The target is Ycf54 from Phaeophyceae: MKIKKSVTTTYYFILASDKFLLKDEPLEEVLRERVQHYQRVEKSIDFWLVQSPQFYTSDEFSYLRINLPNISECTAIISTEKSFITWLKLRFNNVAVGHFLAPTNEIPNPLGSY

The starting nanobody, numbered sequentially along the chain: EVQLVESGGGLVQAGGSLRLSCAASGRFVFLHPMGWFRQAPGKERTFVARIEVAGGSTYYADSVKGRFTISRDNAKNTVYLQMNSLKPEDTAIYYCAANRLGGSPDDYDYWGQGTQVTVSS

The two are predicted to dock like this:
């Protein structure tokens, strides 16, 4: 079990099917350009691509699971930078958007994957 | 998935240098933290070095600090291990490894086939 500094932080996300995010949309190019920018400015990564995200099993997102009930077929882009997630929502349009606090008892690992 | 291919191993005299390369292919490979491990004959595989996706963070085993440098070129999807001041105890098969997206930083799910480094006295 990993020991985490217990600072609870707000994480923002987009979420959609694996097909939409990983196959149909040019997500790879978008994320590559952002990584290249972070490398140029020597900024640490504050966004993550997480397949089958554990946070999605939380009760607070049960309404989203109506359309995407199989967590193993979903992918999230998670970030602590709200503006980036807002931009992704505008760019891709057909994604769920939201936020959560973590670590918490219900979401102990904000970047956990099944 | 992610595929990793090491190159650059060989025979070198003590005090010499080698540079290992790890070419990564697959979707989103630039998002994977990556590292090097090594396995000497008859021993367990051990950590050598790790590099994060961005921000310049690197980590080294104590036995190689100051002698080895890990670096990353995301444009080429390649990670390097510059090995200087090599010692016979550095003789091993060197493996490139990558974390999966998500999960624990201790979880290296993708591995190359390894490249042999032999340091003669």
């Amino acid at each position: 079990m990993k020991i985490k500094k217990s600072v609870t932080t707000t994480y923002y996300f987009i979420l959609a099917s694996d097909k939409f995010l990983l196959k149909d949309e040019p997500l790879e190019e978008v994320l590559r350009e952002r990584v290249q920018h972070y490398q140029r400015v020597e900024k640490s990564i504050d966004f993550w691509l997480v397949q089958s995200p554990q946070f999605y099993t939380s009760d607070e997102f049960s309404y989203l699971r109506i359309n995407l009930p199989n967590i193993s077929e979903c992918t999230a882009i998670i970030s602590t930078e709200k503006s980036f997630i807002t931009w992704l929502k505008l760019r891709f349009n057909n994604v769920a958007v939201g936020h959560f606090l973590a670590p918490t008892n219900e979401i102990p690992n904000p970047l956990g994957s099944y | 998935e992610v595929q990793l291919v090491e190159s650059g191993g060989g025979l070198v005299q003590a005090g010499g240098s080698l540079r290992l390369s790890c070419a990564a292919s697959g979707r989103f490979v630039f998002l994977h933290p990556m590292g090097w491990f090594r396995q000497a004959p008859g021993k367990e595989r051990t950590f050598v070095a790790r590099i994060e996706v961005a921000g310049g963070s690197t980590y080294y085993a104590d036995s190689v600090k100051g002698r080895f440098t890990i670096s990353r070129d995301n444009a080429k999807n390649t990670v390097y291990l510059q090995m200087n001041s090599l010692k016979p105890e550095d003789t091993a098969i060197y493996y490139c490894a990558a974390n999966r997206l998500g999960g624990s930083p201790d979880d290296y799910d993708y591995w190359g086939q390894g490249t042999q480094v032999t340091v003669s006295s």

All structures and effects on binding described here are computed, and none has been tested by experiment.

## Trial 1: Leu31 and Pro105

The starting design, our first reference, receives Leu31→Phe in CDR1 and Pro105→Ala in CDR3. The leucine rests against target Leu49, while the proline makes no lasting contact. The variant is a far poorer predicted binder. Phe31 reaches further, to target Val35, Phe47 and Trp48, but binder Val53 loses its hold on Val35 and Gln39. The ring may be displacing CDR2.

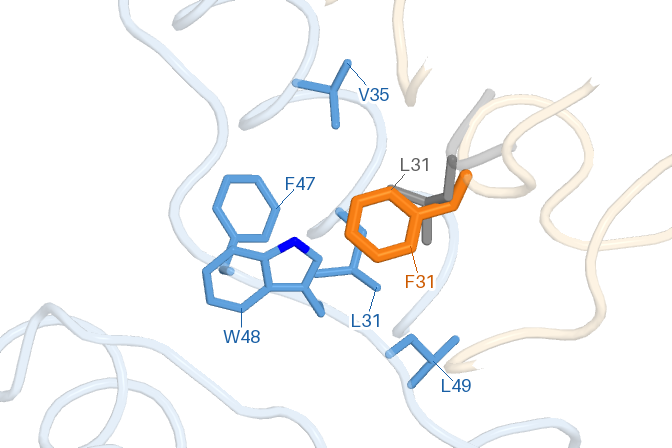
Leu31→Phe beside target Val35, Phe47, Trp48 and Leu49, with the old side chain gray, the new one orange and target residues blue. Throughout, dashed lines are the polar contacts of just the one model drawn; only those that persist from model to model count as bonds in the text.

## Trial 2: Ser104 and Asp106

Ser104→Asp and Asp106→Lys alter CDR3, where only the original aspartate touches the target, at Lys2. The prediction is essentially level, so the reference stays. Asp104 remains free and Lys106 grazes target Met1, suggesting that these charges matter little.

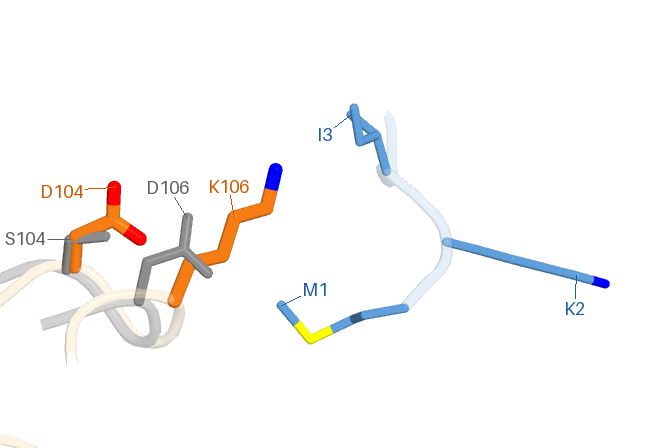
Ser104→Asp and Asp106→Lys near target Met1, Lys2 and Ile3.

## Trial 3: Gly26 and Arg27

Gly26→Phe and Arg27→Ile change CDR1. The glycine brushes target Glu28, and the arginine lies against target Leu22, hydrogen-bonding to its backbone. This pair comes out far behind in the prediction, with no reliable placement. Isoleucine cannot donate that side-chain bond, and phenylalanine may restrict the loop.

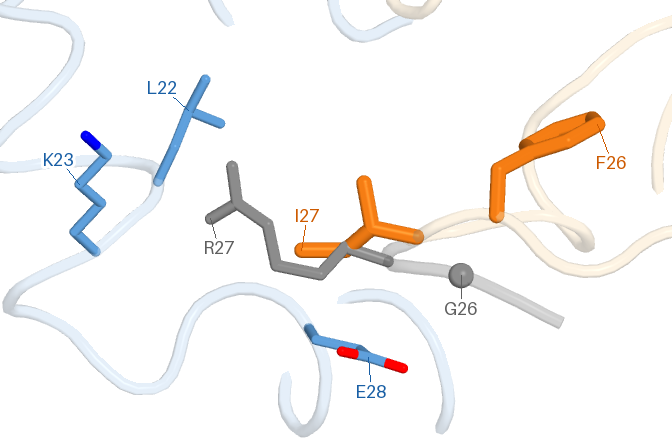
Gly26→Phe and Arg27→Ile near target Leu22, Lys23 and Glu28.

## Trial 4: Leu31 and Gly102

Leu31→Pro replaces the leucine contacting target Leu49, and Gly102→Tyr a CDR3 glycine skimming target Leu49, Val50, Leu111 and Ser113. The result is a much poorer predicted binder whose position is uncertain. Proline could distort CDR1, or tyrosine could crowd CDR3.

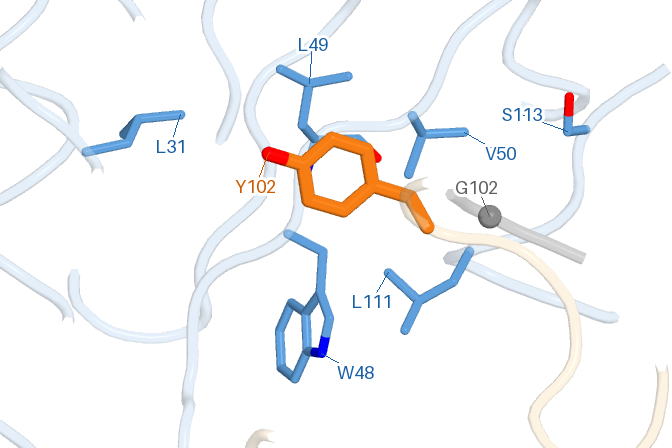
Gly102→Tyr, overlaid on the reference pose, near target Leu49, Val50, Leu111 and Ser113.

## Trial 5: Phe30 and Gly102

Phe30→Tyr adds a hydroxyl to a ring lying along the target helix at Glu28, Leu31, Arg32 and Val35. Gly102→Asn places an amide at that lightly touching CDR3 position. The variant comes out ahead in the prediction and becomes the reference.

Tyr30 keeps the ring contacts and hydrogen-bonds to the backbone of target Glu28 and Arg32, while Asn102 bonds to the backbone of Leu49. Framework Asn74 and Asn77 gain bonds to target Arg32, and Asn74 also to Gln39, although binder Val53 loses its own. The added polar anchoring plausibly helps, but neither mutation can take sole credit.

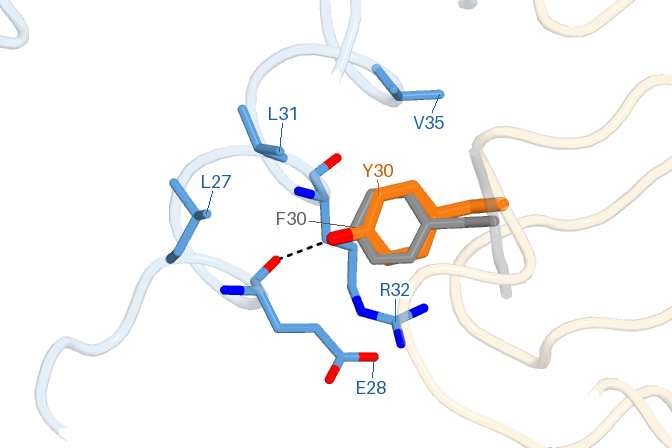
Phe30→Tyr beside target Glu28, Leu31, Arg32 and Val35.

## Trial 6: Gly55 and Asn102

Gly55→Arg changes a CDR2 glycine that bonds backbone to backbone with target Lys43, and Asn102→Pro removes the amide bonded to target Leu49. This is a poorer predicted binder. Arg55 preserves the backbone bond and adds contacts with target Glu42 and Ser44. However, Pro102 merely grazes Trp48, and the framework bonds to Arg32 disappear, losses that probably outweigh the gains.

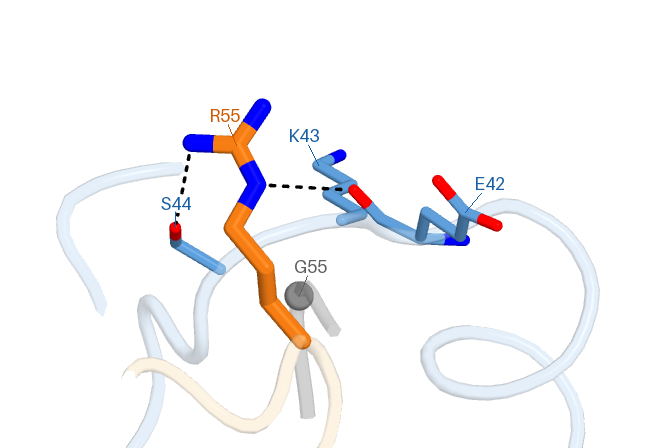
Gly55→Arg beside target Glu42, Lys43 and Ser44.

## Trial 7: Arg27 and Tyr30

Arg27→Lys exchanges the donor to target Leu22's backbone, and Tyr30→Phe removes the hydroxyl bonded to target Glu28 and Arg32. The pair makes a better predicted binder, and both mutations enter the reference. Lys27 keeps the bond and Phe30 keeps the helix contacts. The contacts do not explain the gain, but the hydroxyl appears dispensable, pointing toward Asn102 as the useful change in trial 5.

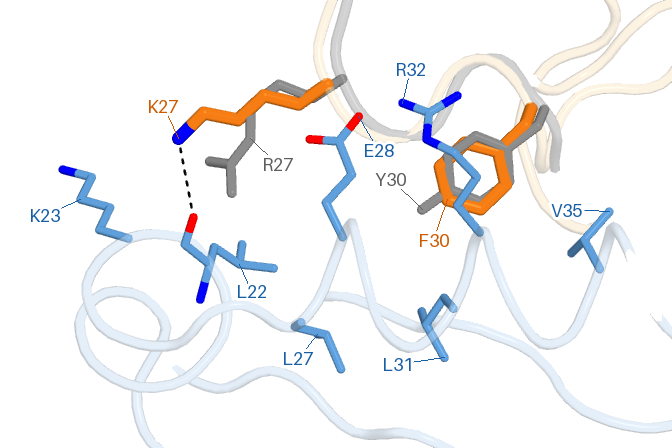
Arg27→Lys and Tyr30→Phe near target Leu22, Glu28, Leu31, Arg32 and Val35.

## Trial 8: Leu31 and Gly55

Leu31→Thr and Gly55→Trp alter the residues meeting target Leu49 and Lys43, respectively. In the prediction the variant falls far behind and finds no dependable pose. Threonine offers less hydrophobic reach, and tryptophan may overload the CDR2 turn.

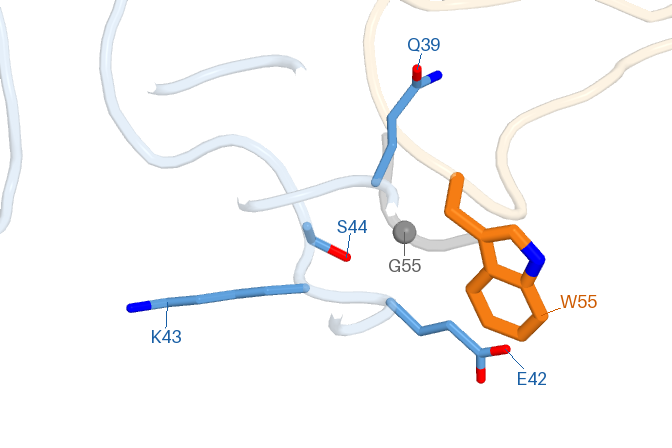
Gly55→Trp near target Gln39, Glu42, Lys43 and Ser44.

## Trial 9: Lys27 and Phe28

Lys27→Arg restores the original donor to target Leu22. Phe28→Ser removes a ring nestled among target Leu22, Leu27, Glu28, Leu31 and Leu49. A far poorer predicted binder results, with no settled placement. Since earlier references accommodated Arg27, emptying this largely hydrophobic pocket is the likelier cause.

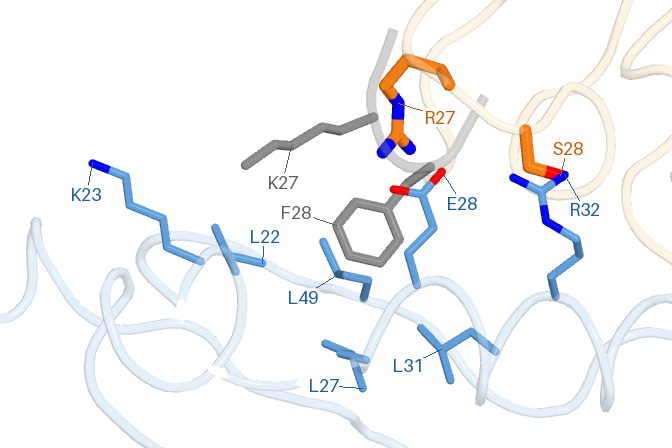
Lys27→Arg and Phe28→Ser, overlaid on the reference pose, near target Leu22, Leu27, Leu31 and Leu49.

## Trial 10: Phe30 and Ala54

Phe30→Met replaces the ring on the target helix, and Ala54→Leu enlarges a CDR2 residue tucked against target Tyr38 and Ile45. The variant comes out well behind in the prediction, its pose unresolved. Methionine may cover the helix less effectively, or leucine may be too large.

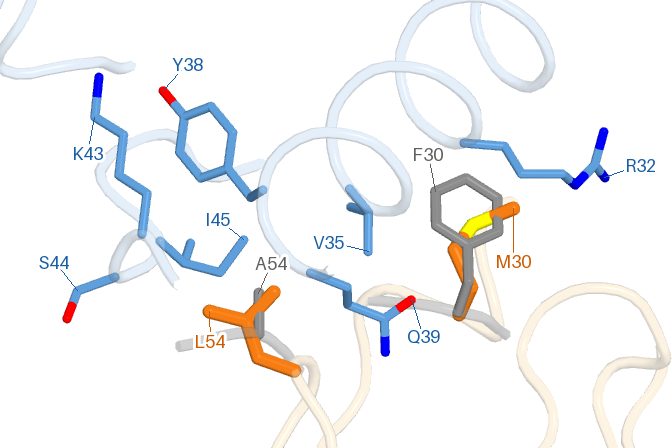
Phe30→Met and Ala54→Leu near target Arg32, Val35, Tyr38 and Ile45.

## Trial 11: Leu31 and Gly55

Leu31→Val shortens the side chain touching target Leu49, while Gly55→Phe adds a ring at the backbone link to target Lys43. This is a much poorer predicted binder, and it cannot be placed reliably. As in trial 8, lost reach and added bulk are both plausible causes.

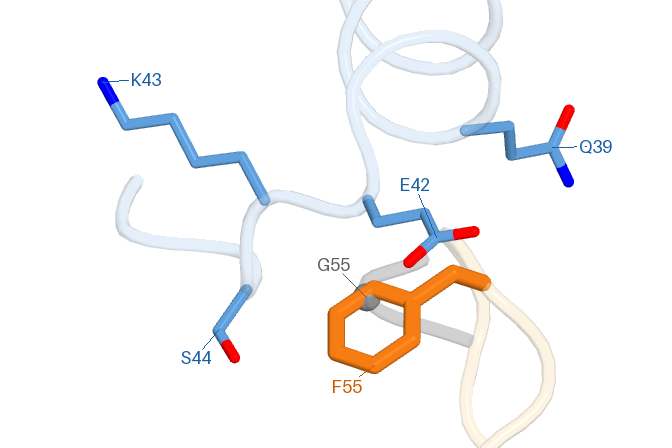
Gly55→Phe near target Gln39, Glu42, Lys43 and Ser44.

## Trial 12: Phe28 and Phe30

Phe28→Asp and Phe30→Leu replace the rings in the target's leucine pocket and along its helix. The prediction puts the pair far behind, without a trustworthy pose. Burying a carboxylate among leucines and beside target Glu28 would be costly, and Leu30 offers less surface.

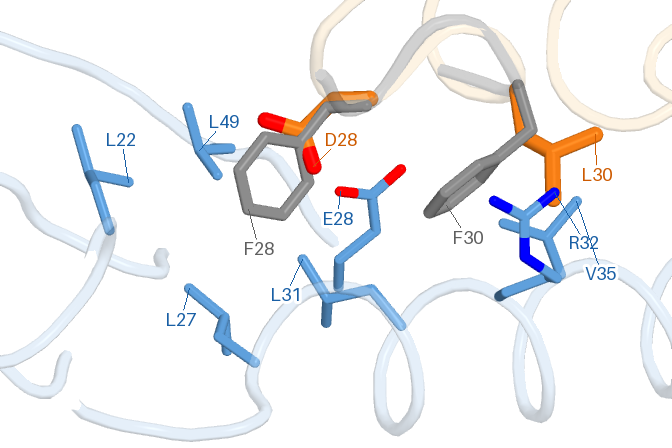
Phe28→Asp and Phe30→Leu, overlaid on the reference pose, near target Leu27, Glu28, Leu31 and Val35.

## Trial 13: Gly26 and Phe28

Gly26→Glu puts an acid where glycine brushes target Glu28, and Phe28→Trp enlarges the pocket ring. The variant is a far poorer predicted binder. Glu26 makes no lasting contact. Trp28 loses target Leu31 and the backbone bond to Glu28, while binder Asn102 switches from Leu49 to Leu111. The indole may sit differently enough to shift the interface.

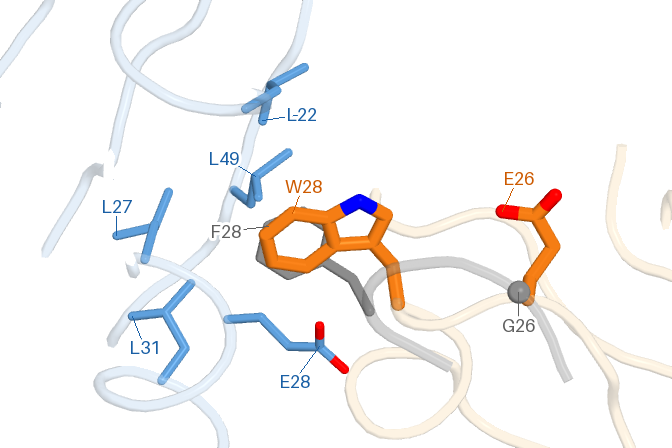
Gly26→Glu and Phe28→Trp near target Leu22, Leu27, Glu28, Leu31 and Leu49.

## Trial 14: Gly26 and Phe30

Gly26→Ala adds a methyl near target Glu28, and Phe30→Tyr returns the hydroxyl to the ring on the helix. Together they come out behind in the prediction. Tyr30 regains its hydrogen bonds, but Ala26 makes no lasting contact and binder Val53 loses target Val35. The hydroxyl may not repay its burial, or the loop may need glycine's flexibility.

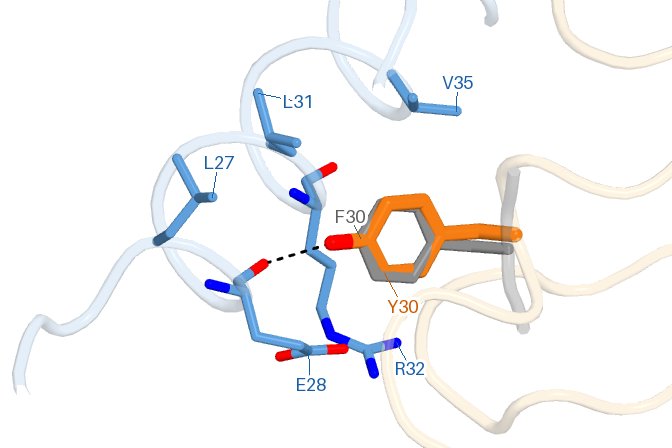
Phe30→Tyr beside target Glu28, Leu31, Arg32 and Val35.

## Trial 15: Phe28 and Phe30

Phe28→His makes the pocket ring more polar, and Phe30→Val shrinks the side chain covering the target helix. The outcome is a much poorer predicted binder with no convincing placement. Both mutations give up hydrophobic surface, which probably undermines CDR1's grip.

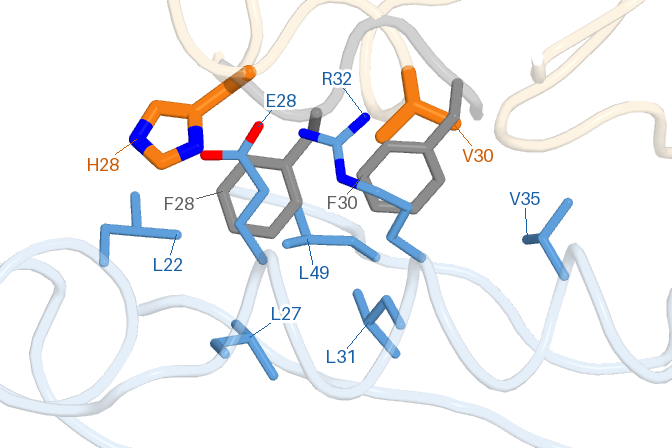
Phe28→His and Phe30→Val, overlaid on the reference pose, near target Leu22, Leu31, Val35 and Leu49.

## Trial 16: Gly55 and Asn102

Gly55→His and Asn102→Trp change the residues bonded to the backbones of target Lys43 and Leu49. The variant lands far behind in the prediction. His55 leans on target Glu42 and Lys43, and Trp102 spreads over Leu49, Val50, Leu111 and Ser113, but both hydrogen bonds vanish. Binder Leu31 also slides from Leu49 to Phe47. Broader contact apparently fails to replace specific bonds.

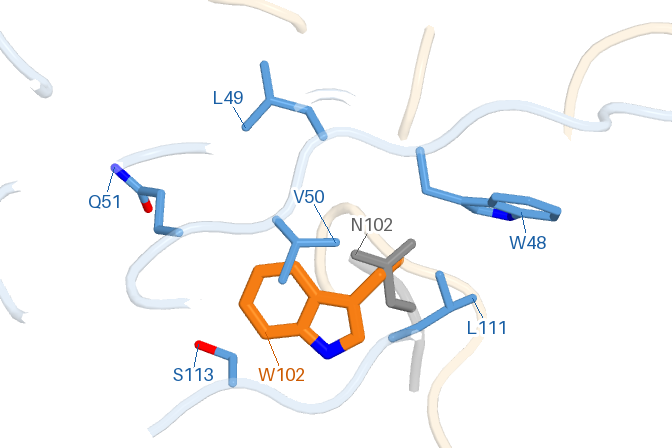
Asn102→Trp beside target Leu49, Val50, Leu111 and Ser113.

## Trial 17: Gly55 and Asn102

Gly55→Ser and Asn102→His try smaller replacements at those same links to target Lys43 and Leu49. This too is a poorer predicted binder. Ser55 only skims the target loop, and His102 bonds to the backbone of Leu111 instead. Binder Leu31 and Val53 lose target Leu49 and Val35, suggesting a looser fit.

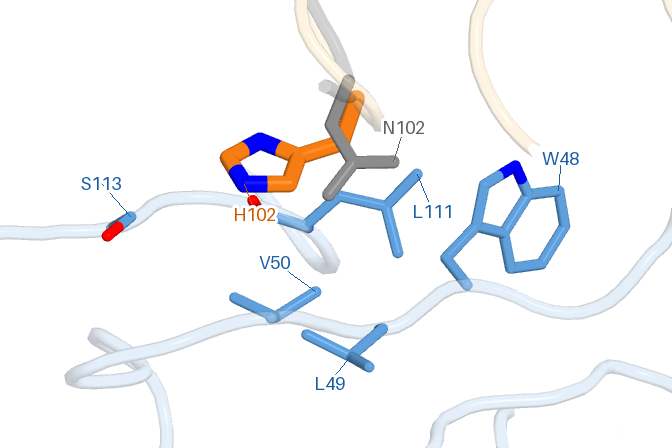
Asn102→His near target Leu49, Val50, Leu111 and Ser113.

## Trial 18: Gly26 and Asn102

Gly26→Leu adds bulk near target Glu28, and Asn102→Gly removes the amide bonded to target Leu49. The prediction leaves this pair far behind. Both new residues touch only lightly, and CDR2 loses its contacts with target Tyr38 and Lys43. The missing amide probably contributes, though Leu26 may too.

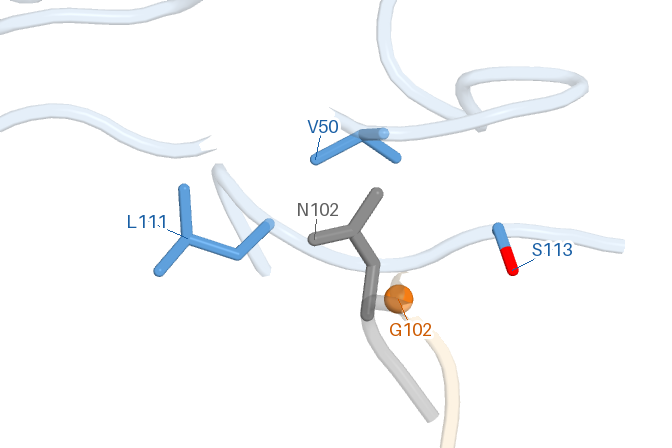
Asn102→Gly near target Val50, Leu111 and Ser113, with the old binder overlaid on the new pose.

## Trial 19: Ala54 and Gly55

Ala54→Arg and Gly55→Leu enlarge the CDR2 residues meeting target Tyr38, Ile45 and Lys43. The variant is a far poorer predicted binder. Arg54 bonds to the backbone of target Ile45 and Leu55 rests on Ser44, but the Lys43 bond goes, and binder Val53 loses Val35 and Ile45. The bulk seems to unseat the turn.

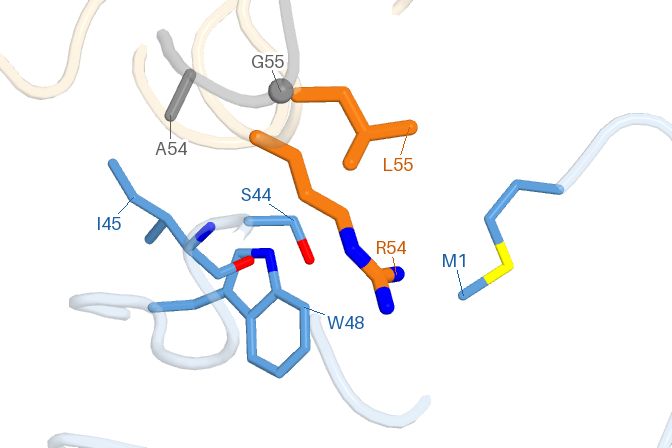
Ala54→Arg and Gly55→Leu near target Ser44, Ile45 and Trp48, with the old binder overlaid on the new pose.

## What this target wants

The best design comes from trial 7 and carries Arg27→Lys and Gly102→Asn: EVQLVESGGGLVQAGGSLRLSCAASGKFVFLHPMGWFRQAPGKERTFVARIEVAGGSTYYADSVKGRFTISRDNAKNTVYLQMNSLKPEDTAIYYCAANRLNGSPDDYDYWGQGTQVTVSS

It is a far better predicted binder than the start, with a confidently modeled interface.

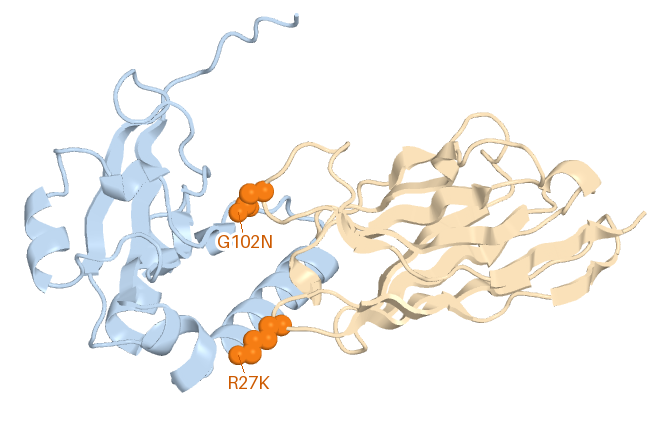
The final complex, with the target pale blue, the binder pale orange and the side chains that differ from the start as orange spheres.

The predictions favor a hydrophobic CDR1 core: Phe28 in the target's leucine pocket, Phe30 along its helix and Leu31 against target Leu49. Tyrosine is workable at 30, though its extra bonds bring no evident advantage. In CDR2, they favor a compact turn, with Val53 and Ala54 against target Val35, Tyr38 and Ile45, and Gly55 bonded to Lys43.

Polar anchors surround this core. Binder Lys27 and Asn102 bond to the backbones of target Leu22 and Leu49, while framework Arg72, Asn74 and Asn77 engage the helix at Arg32 and Gln39.

Because the mutations came in pairs, individual preferences remain inferences. Still, the predictions argue against replacing Gly26, Phe28 or Leu31, losing the ring at 30, enlarging positions 54 and 55, or trading Asn102's backbone bond for broader contact.